# A helical minibinder against a Paenibacillus carrier domain

The starting design was a 94-residue helical minibinder that sat with its second and third helices, and the beginning of its fourth, against a carrier domain-containing protein from Paenibacillus mucilaginosus. All the complexes described here were computer models, and the binding outcomes were predicted from them, not measured.

Target: MTTAQLTELQQLAGAALGLPLEVQMALRPETDLRSHNLSSITAIELIIALEEHYGITVPEEELLIENVCTLARLEALVNRYVSD

Starting design: SKVIRLVKEALRVLNSLREEVKGEEHKELKEELENILDMLEDFLNYIIEKAEKGEGEEEDLIKKVKSVERRLPQAAIAYKQAQEELAKEAENNQ

Predicted structure:
Amino acid sequence: MTTAQLTELQQLAGAALGLPLEVQMALRPETDLRSHNLSSITAIELIIALEEHYGITVPEEELLIENVCTLARLEALVNRYVSD
Amino acid sequence: SKVIRLVKEALRVLNSLREEVKGEEHKELKEELENILDMLEDFLNYIIEKAEKGEGEEEDLIKKVKSVERRLPQAAIAYKQAQEELAKEAENNQ
Repeated sequence: MTTAQLTELQQLAGAALGLPLEVQMALRPETDLRSHNLSSITAIELIIALEEHYGITVPEEELLIENVCTLARLEALVNRYVSD
Repeated sequence: SKVIRLVKEALRVLNSLREEVKGEEHKELKEELENILDMLEDFLNYIIEKAEKGEGEEEDLIKKVKSVERRLPQAAIAYKQAQEELAKEAENNQ
């Protein structure tokens, strides 16, 4: 994960989860977002934000907390669908 | 309000699919679909709560409800495809 992509994912997660800027900037690729207000509701907001930012469509079988619970998982999700 | 009407329409479609899934005999497929429907329903109820409290921009809430409206037919198509695949596997194993 590049520094630029990390910053983008931090911003998307912070917005969707409603995190203070200092918490957002401290998120690491492995930080468990379930400790930072990730729920069924915010997971869907996060997926919508990813779709809009990266111009992708995330299939319904990917609507699992496990697919969005870290920035590393978000990167993997994006990479699976952005190549087309 | 427009948001509340759109959510109610989406819930009507969601409930129709949930009733179809209730009759599913393949337990893993049923559980998988019910989990997806549960997440989408929770999100729709959250949007209604925000709209009733006057929270958030109306255009943003409408956009989010329309995202769910798009996902429900996709879930129905995926469900039907999974049913067809399971039926073919059962045929081939005979």

Helix 2 of the binder supplied the hydrophobic contacts of M39, L40, F43 and Y46, which covered a patch formed by the target's S40, I41, I44, I48 and L63. On helix 3, the binder's S67 rested on target I48, while K64, R70 and R71 paired with the target's glutamates E45, E51 and E60. Binder Q74 and A75, on helix 4, lay against E60. Each mutant was built on the working design, meaning the best one up to that point, and compared with it.

## The side facing target E51 and E60

The first mutation was R71->L. This binder arginine formed salt bridges with target E51 and E60, packed against E60 and hydrogen-bonded to the backbone of V58. The mutant scored about level with the starting design and was not kept. Leucine retained only the packing on E60, but the binder's R70 took over the bond to V58 and leaned on target T57, which may have made up for the loss.

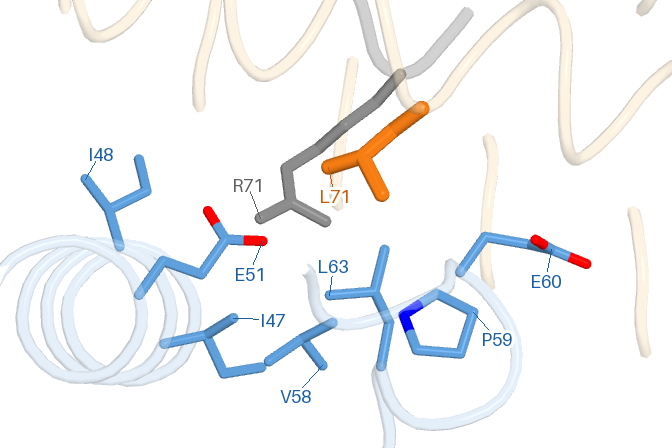
R71->L near target E51, V58 and E60, with the old side chain in gray, the new one in orange and target residues in blue. Only one of the repeated predictions is pictured each time, with dashes for its possible hydrogen bonds; the discussion ignores those that don't recur across predictions.

A75->L enlarged a helix 4 alanine that rested on target E60. Predicted binding was essentially unchanged, so alanine stayed. Leucine touched the same glutamate without finding another partner, and the binder's Y46 lost its hydrogen bond to target E45. A charged neighbor probably had little to offer the extra hydrocarbon.

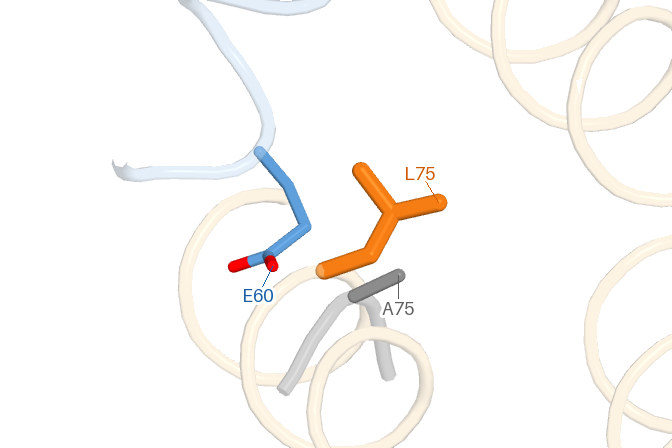
A75->L beside target E60.

R71->K returned to the arginine linking target E51, E60 and the V58 backbone. The modelled interaction got much stronger, and this mutant became the working design. Lysine kept the E51 salt bridge and the V58 hydrogen bond, let go of E60 and packed against target L63. The bond from binder Y46 to target E45 disappeared here too. Since leucine had matched arginine, positive charge alone could not account for the gain. More likely, the slimmer lysine could meet its polar partners while also lying against a hydrophobic surface.

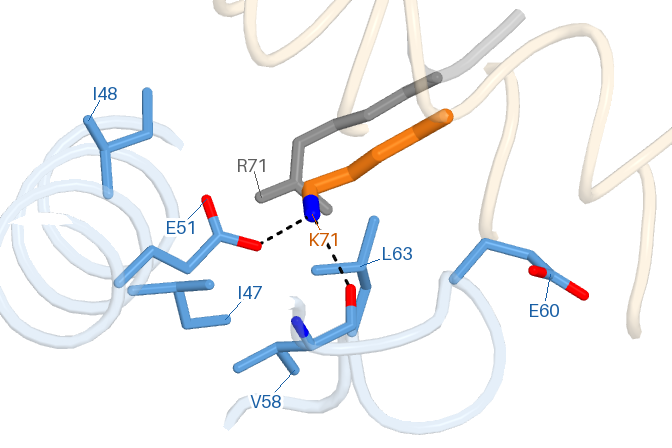
R71->K among target E51, V58, E60 and L63.

## The hydrophobic patch and its borders

M39->H replaced the binder methionine that lay across target S40, I44 and L63. This mutant scored far below the working design and was dropped. Its position on the target was too uncertain for contacts to be read. A rigid, polar ring was plausibly a poor substitute for a flexible chain on this largely nonpolar surface.

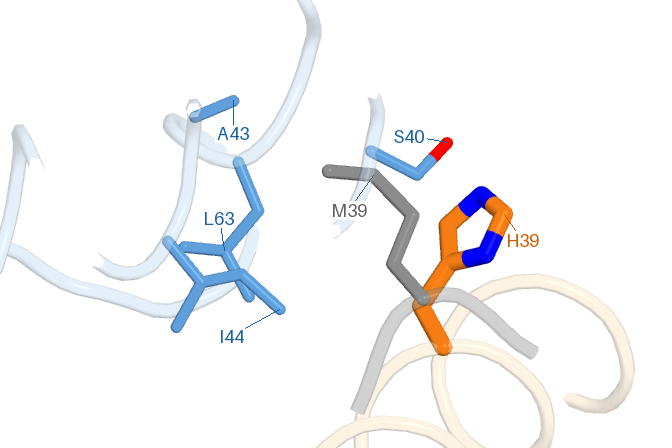
M39->H with target S40, A43, I44 and L63.

On helix 4, A78->I changed an alanine that only grazed target E60. Predicted binding was much weaker, and alanine was retained. Isoleucine did pack on E60, and binder Y46 regained its bond to target E45, so the contacts did not explain the drop. A branched hydrophobe crowding a carboxylate was one possible cause.

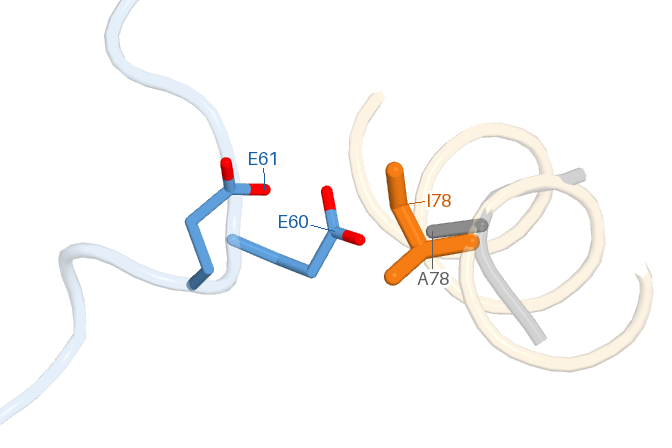
A78->I next to target E60 and E61.

K64->E reversed the charge of a binder lysine that lay along target E45 and I48 and formed a salt bridge with E45. The modelled interaction weakened sharply, so the mutation was rejected. No reliable binding arrangement emerged. Trading an ion pair for two neighboring negative charges, on an already acidic face, was the likely problem.

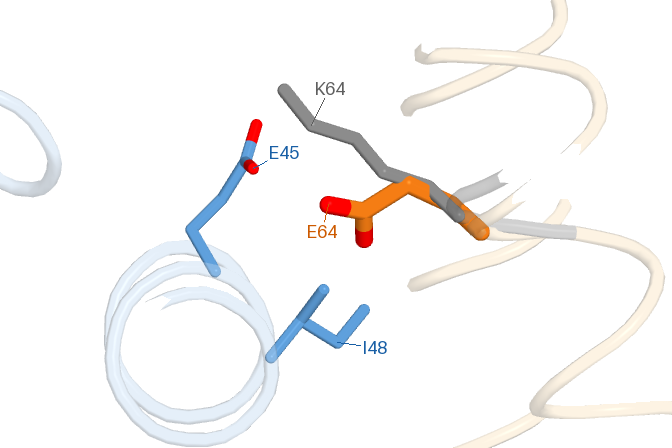
K64->E near target E45 and I48, with the mutant overlaid on the earlier design's pose.

M39->Y tried a larger aromatic residue in place of the methionine on target S40, I44 and L63. It scored below the working design and was set aside. Tyrosine kept S40 and L63, reached target L64 and I65, and hydrogen-bonded to the I65 backbone, but it no longer touched I44. The new loop contacts apparently did not make up for a poorer fit in methionine's original spot.

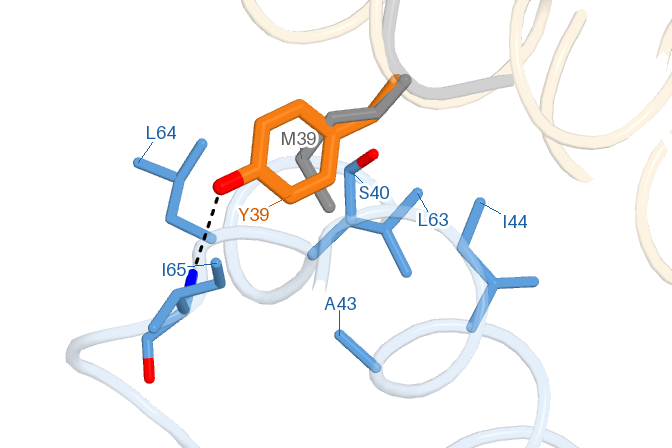
M39->Y with target S40, I44, L63, L64 and I65.

S67->W swapped the small helix 3 serine resting on target I48 for tryptophan. Predicted binding was stronger, and the mutation joined K71 in the working design. The indole spread over target I44, I48, E51 and L63 and donated a hydrogen bond to E51, while binder K64 came off I48. Tryptophan probably suited this boundary because its broad ring could cover hydrophobic surface while its NH met the adjacent glutamate.

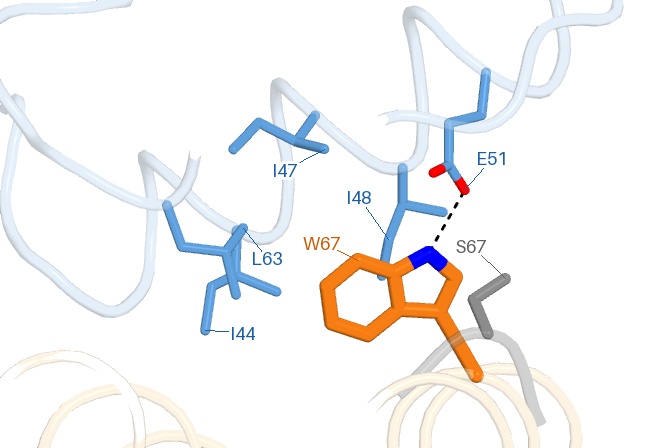
S67->W among target I44, I47, I48, E51 and L63.

I62->V shortened a helix 3 residue that had no lasting contact with the target. The modelled interaction stayed much the same, and the change was not adopted. Valine made no steady contact either, and the binder seemed to tolerate the missing carbon.

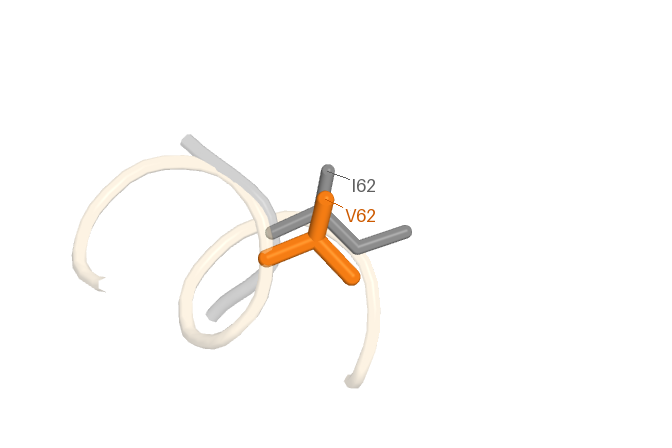
I62->V, with no target residue near enough to show.

## Around the target's T57 to I65 stretch

Q74->R altered a binder glutamine that by now only brushed target T57 and E60. The mutant scored above the working design and replaced it. Arginine itself had no steady partner on the target, though binder P73 settled against target E60, and binder W67 stopped packing on E51 while keeping its hydrogen bond. Longer-range attraction to the acidic surface or a small local rearrangement may have helped, but the contacts did not settle the matter.

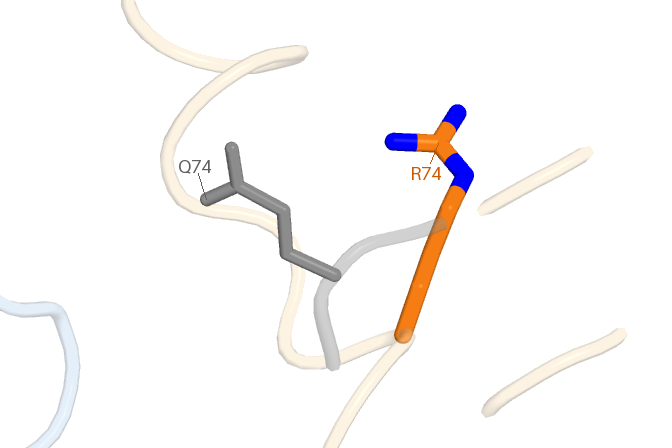
Q74->R, with the old binder overlaid on the new pose and no target residue near enough to show.

M39->L exchanged the methionine on target S40, I44 and L63 for a hydrophobe of similar size. Predicted binding was far weaker, so methionine remained. Leucine touched the same residues, but binder I36 and P73 lost target E60, and binder L40 lost target L63. Its branch may have kept the surrounding surfaces from closing. Taken with histidine and tyrosine, this suggested that the site depended on methionine's unbranched, adaptable shape.

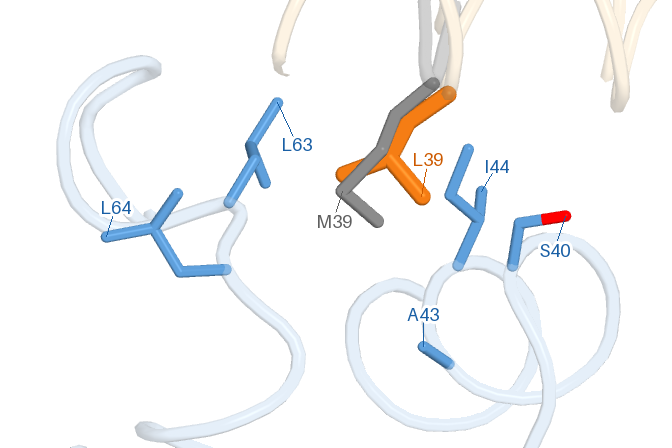
M39->L with target S40, A43, I44, L63 and L64.

E32->K flipped the charge of a helix 2 glutamate that was just within reach of target E61. The modelled interaction got weaker, and the mutant was discarded. Lysine packed on target E61 and L64 without forming a salt bridge. Binder M39 gained target L64 and I65, and binder D42 hydrogen-bonded to target S40, but binder I36 and P73 left E60. The binder seemed to have shifted into a less favorable seat, despite the complementary charge.

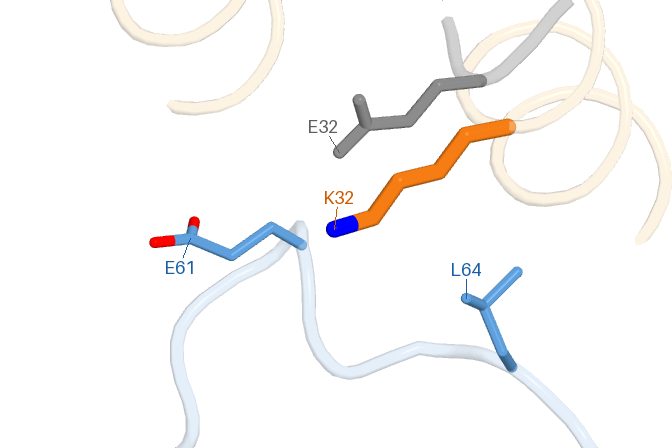
E32->K beside target E61 and L64.

## The rim and the binder's outer surface

K8->D put an acid on helix 1, in place of a lysine with no persistent target contact. It scored below the working design and was not carried forward. Aspartate also stayed clear of the target, while binder R74 and A75 replaced P73 against target E60, R74 through a salt bridge. The cause was presumably indirect, perhaps added negative charge or aspartate's poor helix propensity.

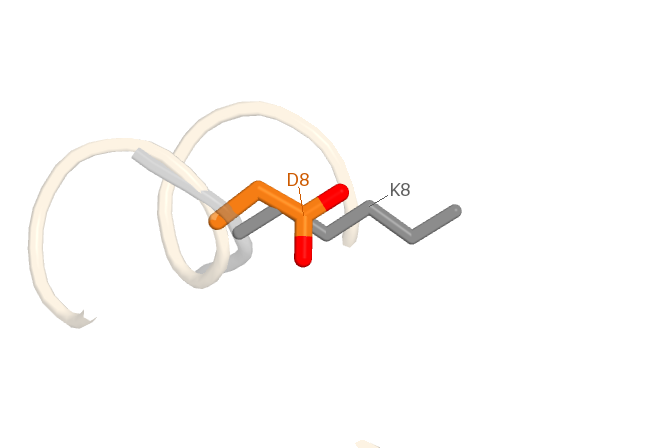
K8->D, with no target residue within drawing range.

K63->R exchanged basic residues at a binder position with no stable partner on the target. Predicted binding held about steady, and lysine was left in place. Arginine only skimmed target E52, probably too lightly to matter.

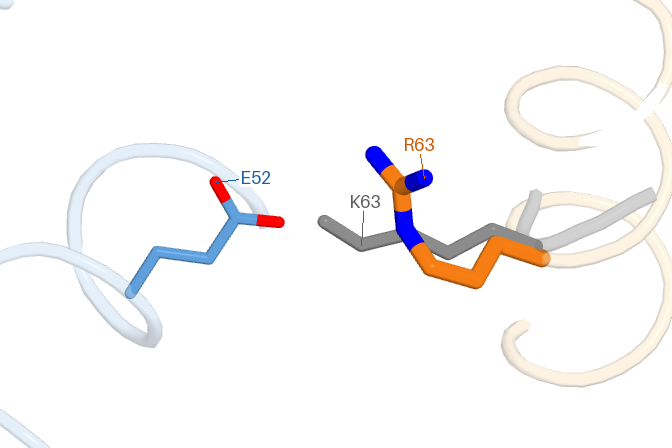
K63->R near target E52.

D42->S trimmed a binder aspartate that lightly touched target S40 and I41. The modelled interaction weakened, so aspartate stayed. Serine kept only a faint contact with I41, and at target E60 a salt bridge from binder R74 appeared as P73 moved off. Serine may have supported helix 2 or the edge of the interface less well, although such small contact changes left the reason unclear.

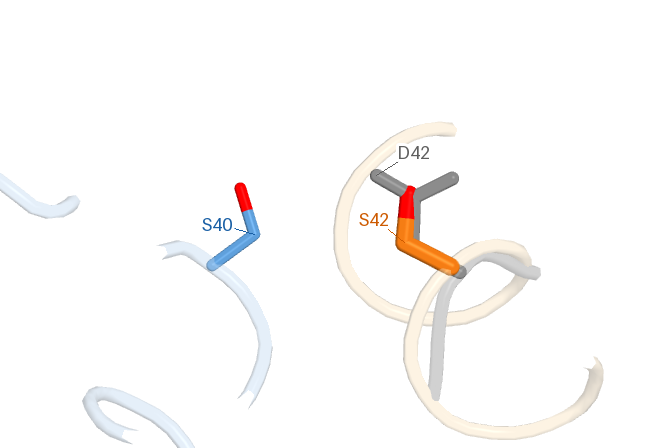
D42->S next to target S40.

H26->N changed a binder loop residue that made no regular contact with the target. Predicted binding was weaker, and the working design stood. Asparagine did not engage the target either. Binder M39 reached target L64, and R74 and A75 again took over from P73 at target E60. An altered loop might have nudged the helices, but no direct contact accounted for the result.

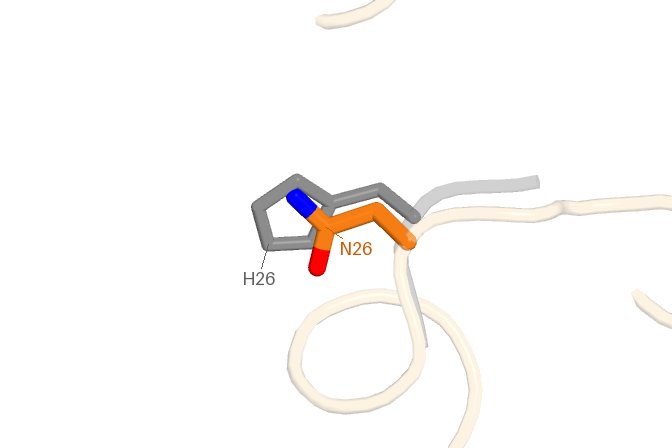
H26->N, with no target residue close enough to appear.

K50->R replaced a helix 2 lysine that had no consistent target contact. The mutant scored on a par with the working design and was not taken up. Arginine found no steady partner, so preserving the charge probably left little changed.

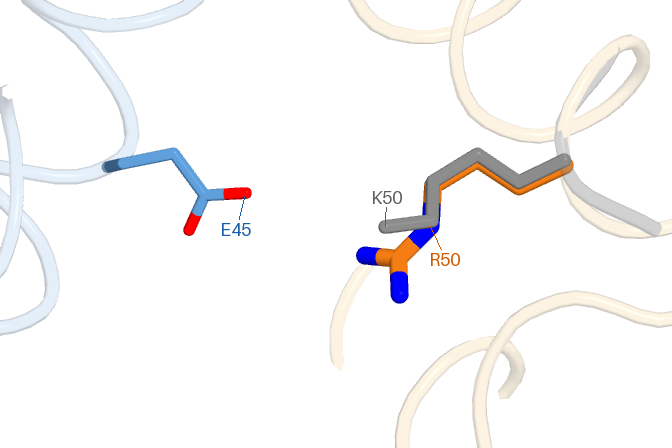
K50->R in the vicinity of target E45.

## The whole interface

The best design overall carried S67->W/R71->K/Q74->R. It scored far above the starting design, and its interface was modelled with confidence.

Final design: SKVIRLVKEALRVLNSLREEVKGEEHKELKEELENILDMLEDFLNYIIEKAEKGEGEEEDLIKKVKWVERKLPRAAIAYKQAQEELAKEAENNQ

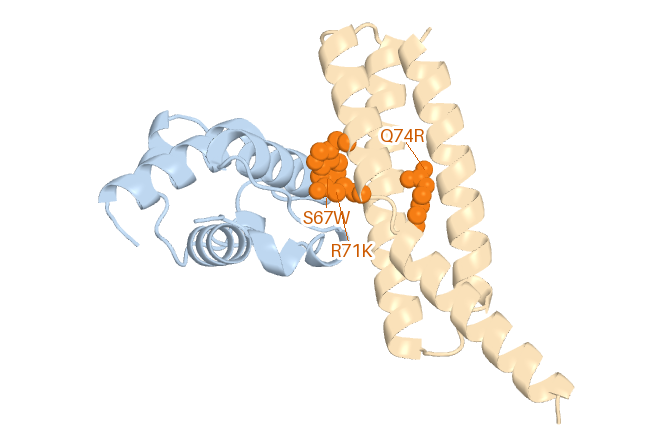
The final complex, with the target in pale blue, the binder in pale orange and the side chains that differ from the start as orange spheres.

The predictions favored a closely fitted hydrophobic center over target I41, I44, I48 and L63. Binder M39, L40, F43 and Y46 provided it, and of these only position 39 was varied. There, flexible methionine outscored histidine, tyrosine and even leucine. Position 67 preferred a large aromatic side chain that could cover target I44 and I48 while hydrogen-bonding to E51.

Around that center, the models favored lysine at binder position 64 to pair with target E45, and lysine at 71 to reach target E51 and the V58 backbone. Arginine was preferred to glutamine at 74, even without a steady contact. Binder I36 and P73 rested on target E60, and several lower-scoring mutants lost one or both of those contacts, though this did not establish a cause.

The predictions argued against an acid at binder position 64, a ring or branch at 39, and isoleucine at 78, while leucine at 75 added nothing. They also favored leaving the binder's K8, H26, E32 and D42 alone. Extra contacts were an unreliable guide on this target, since mutants that gained a salt bridge to E60 or reached farther along the L64 loop could still score lower.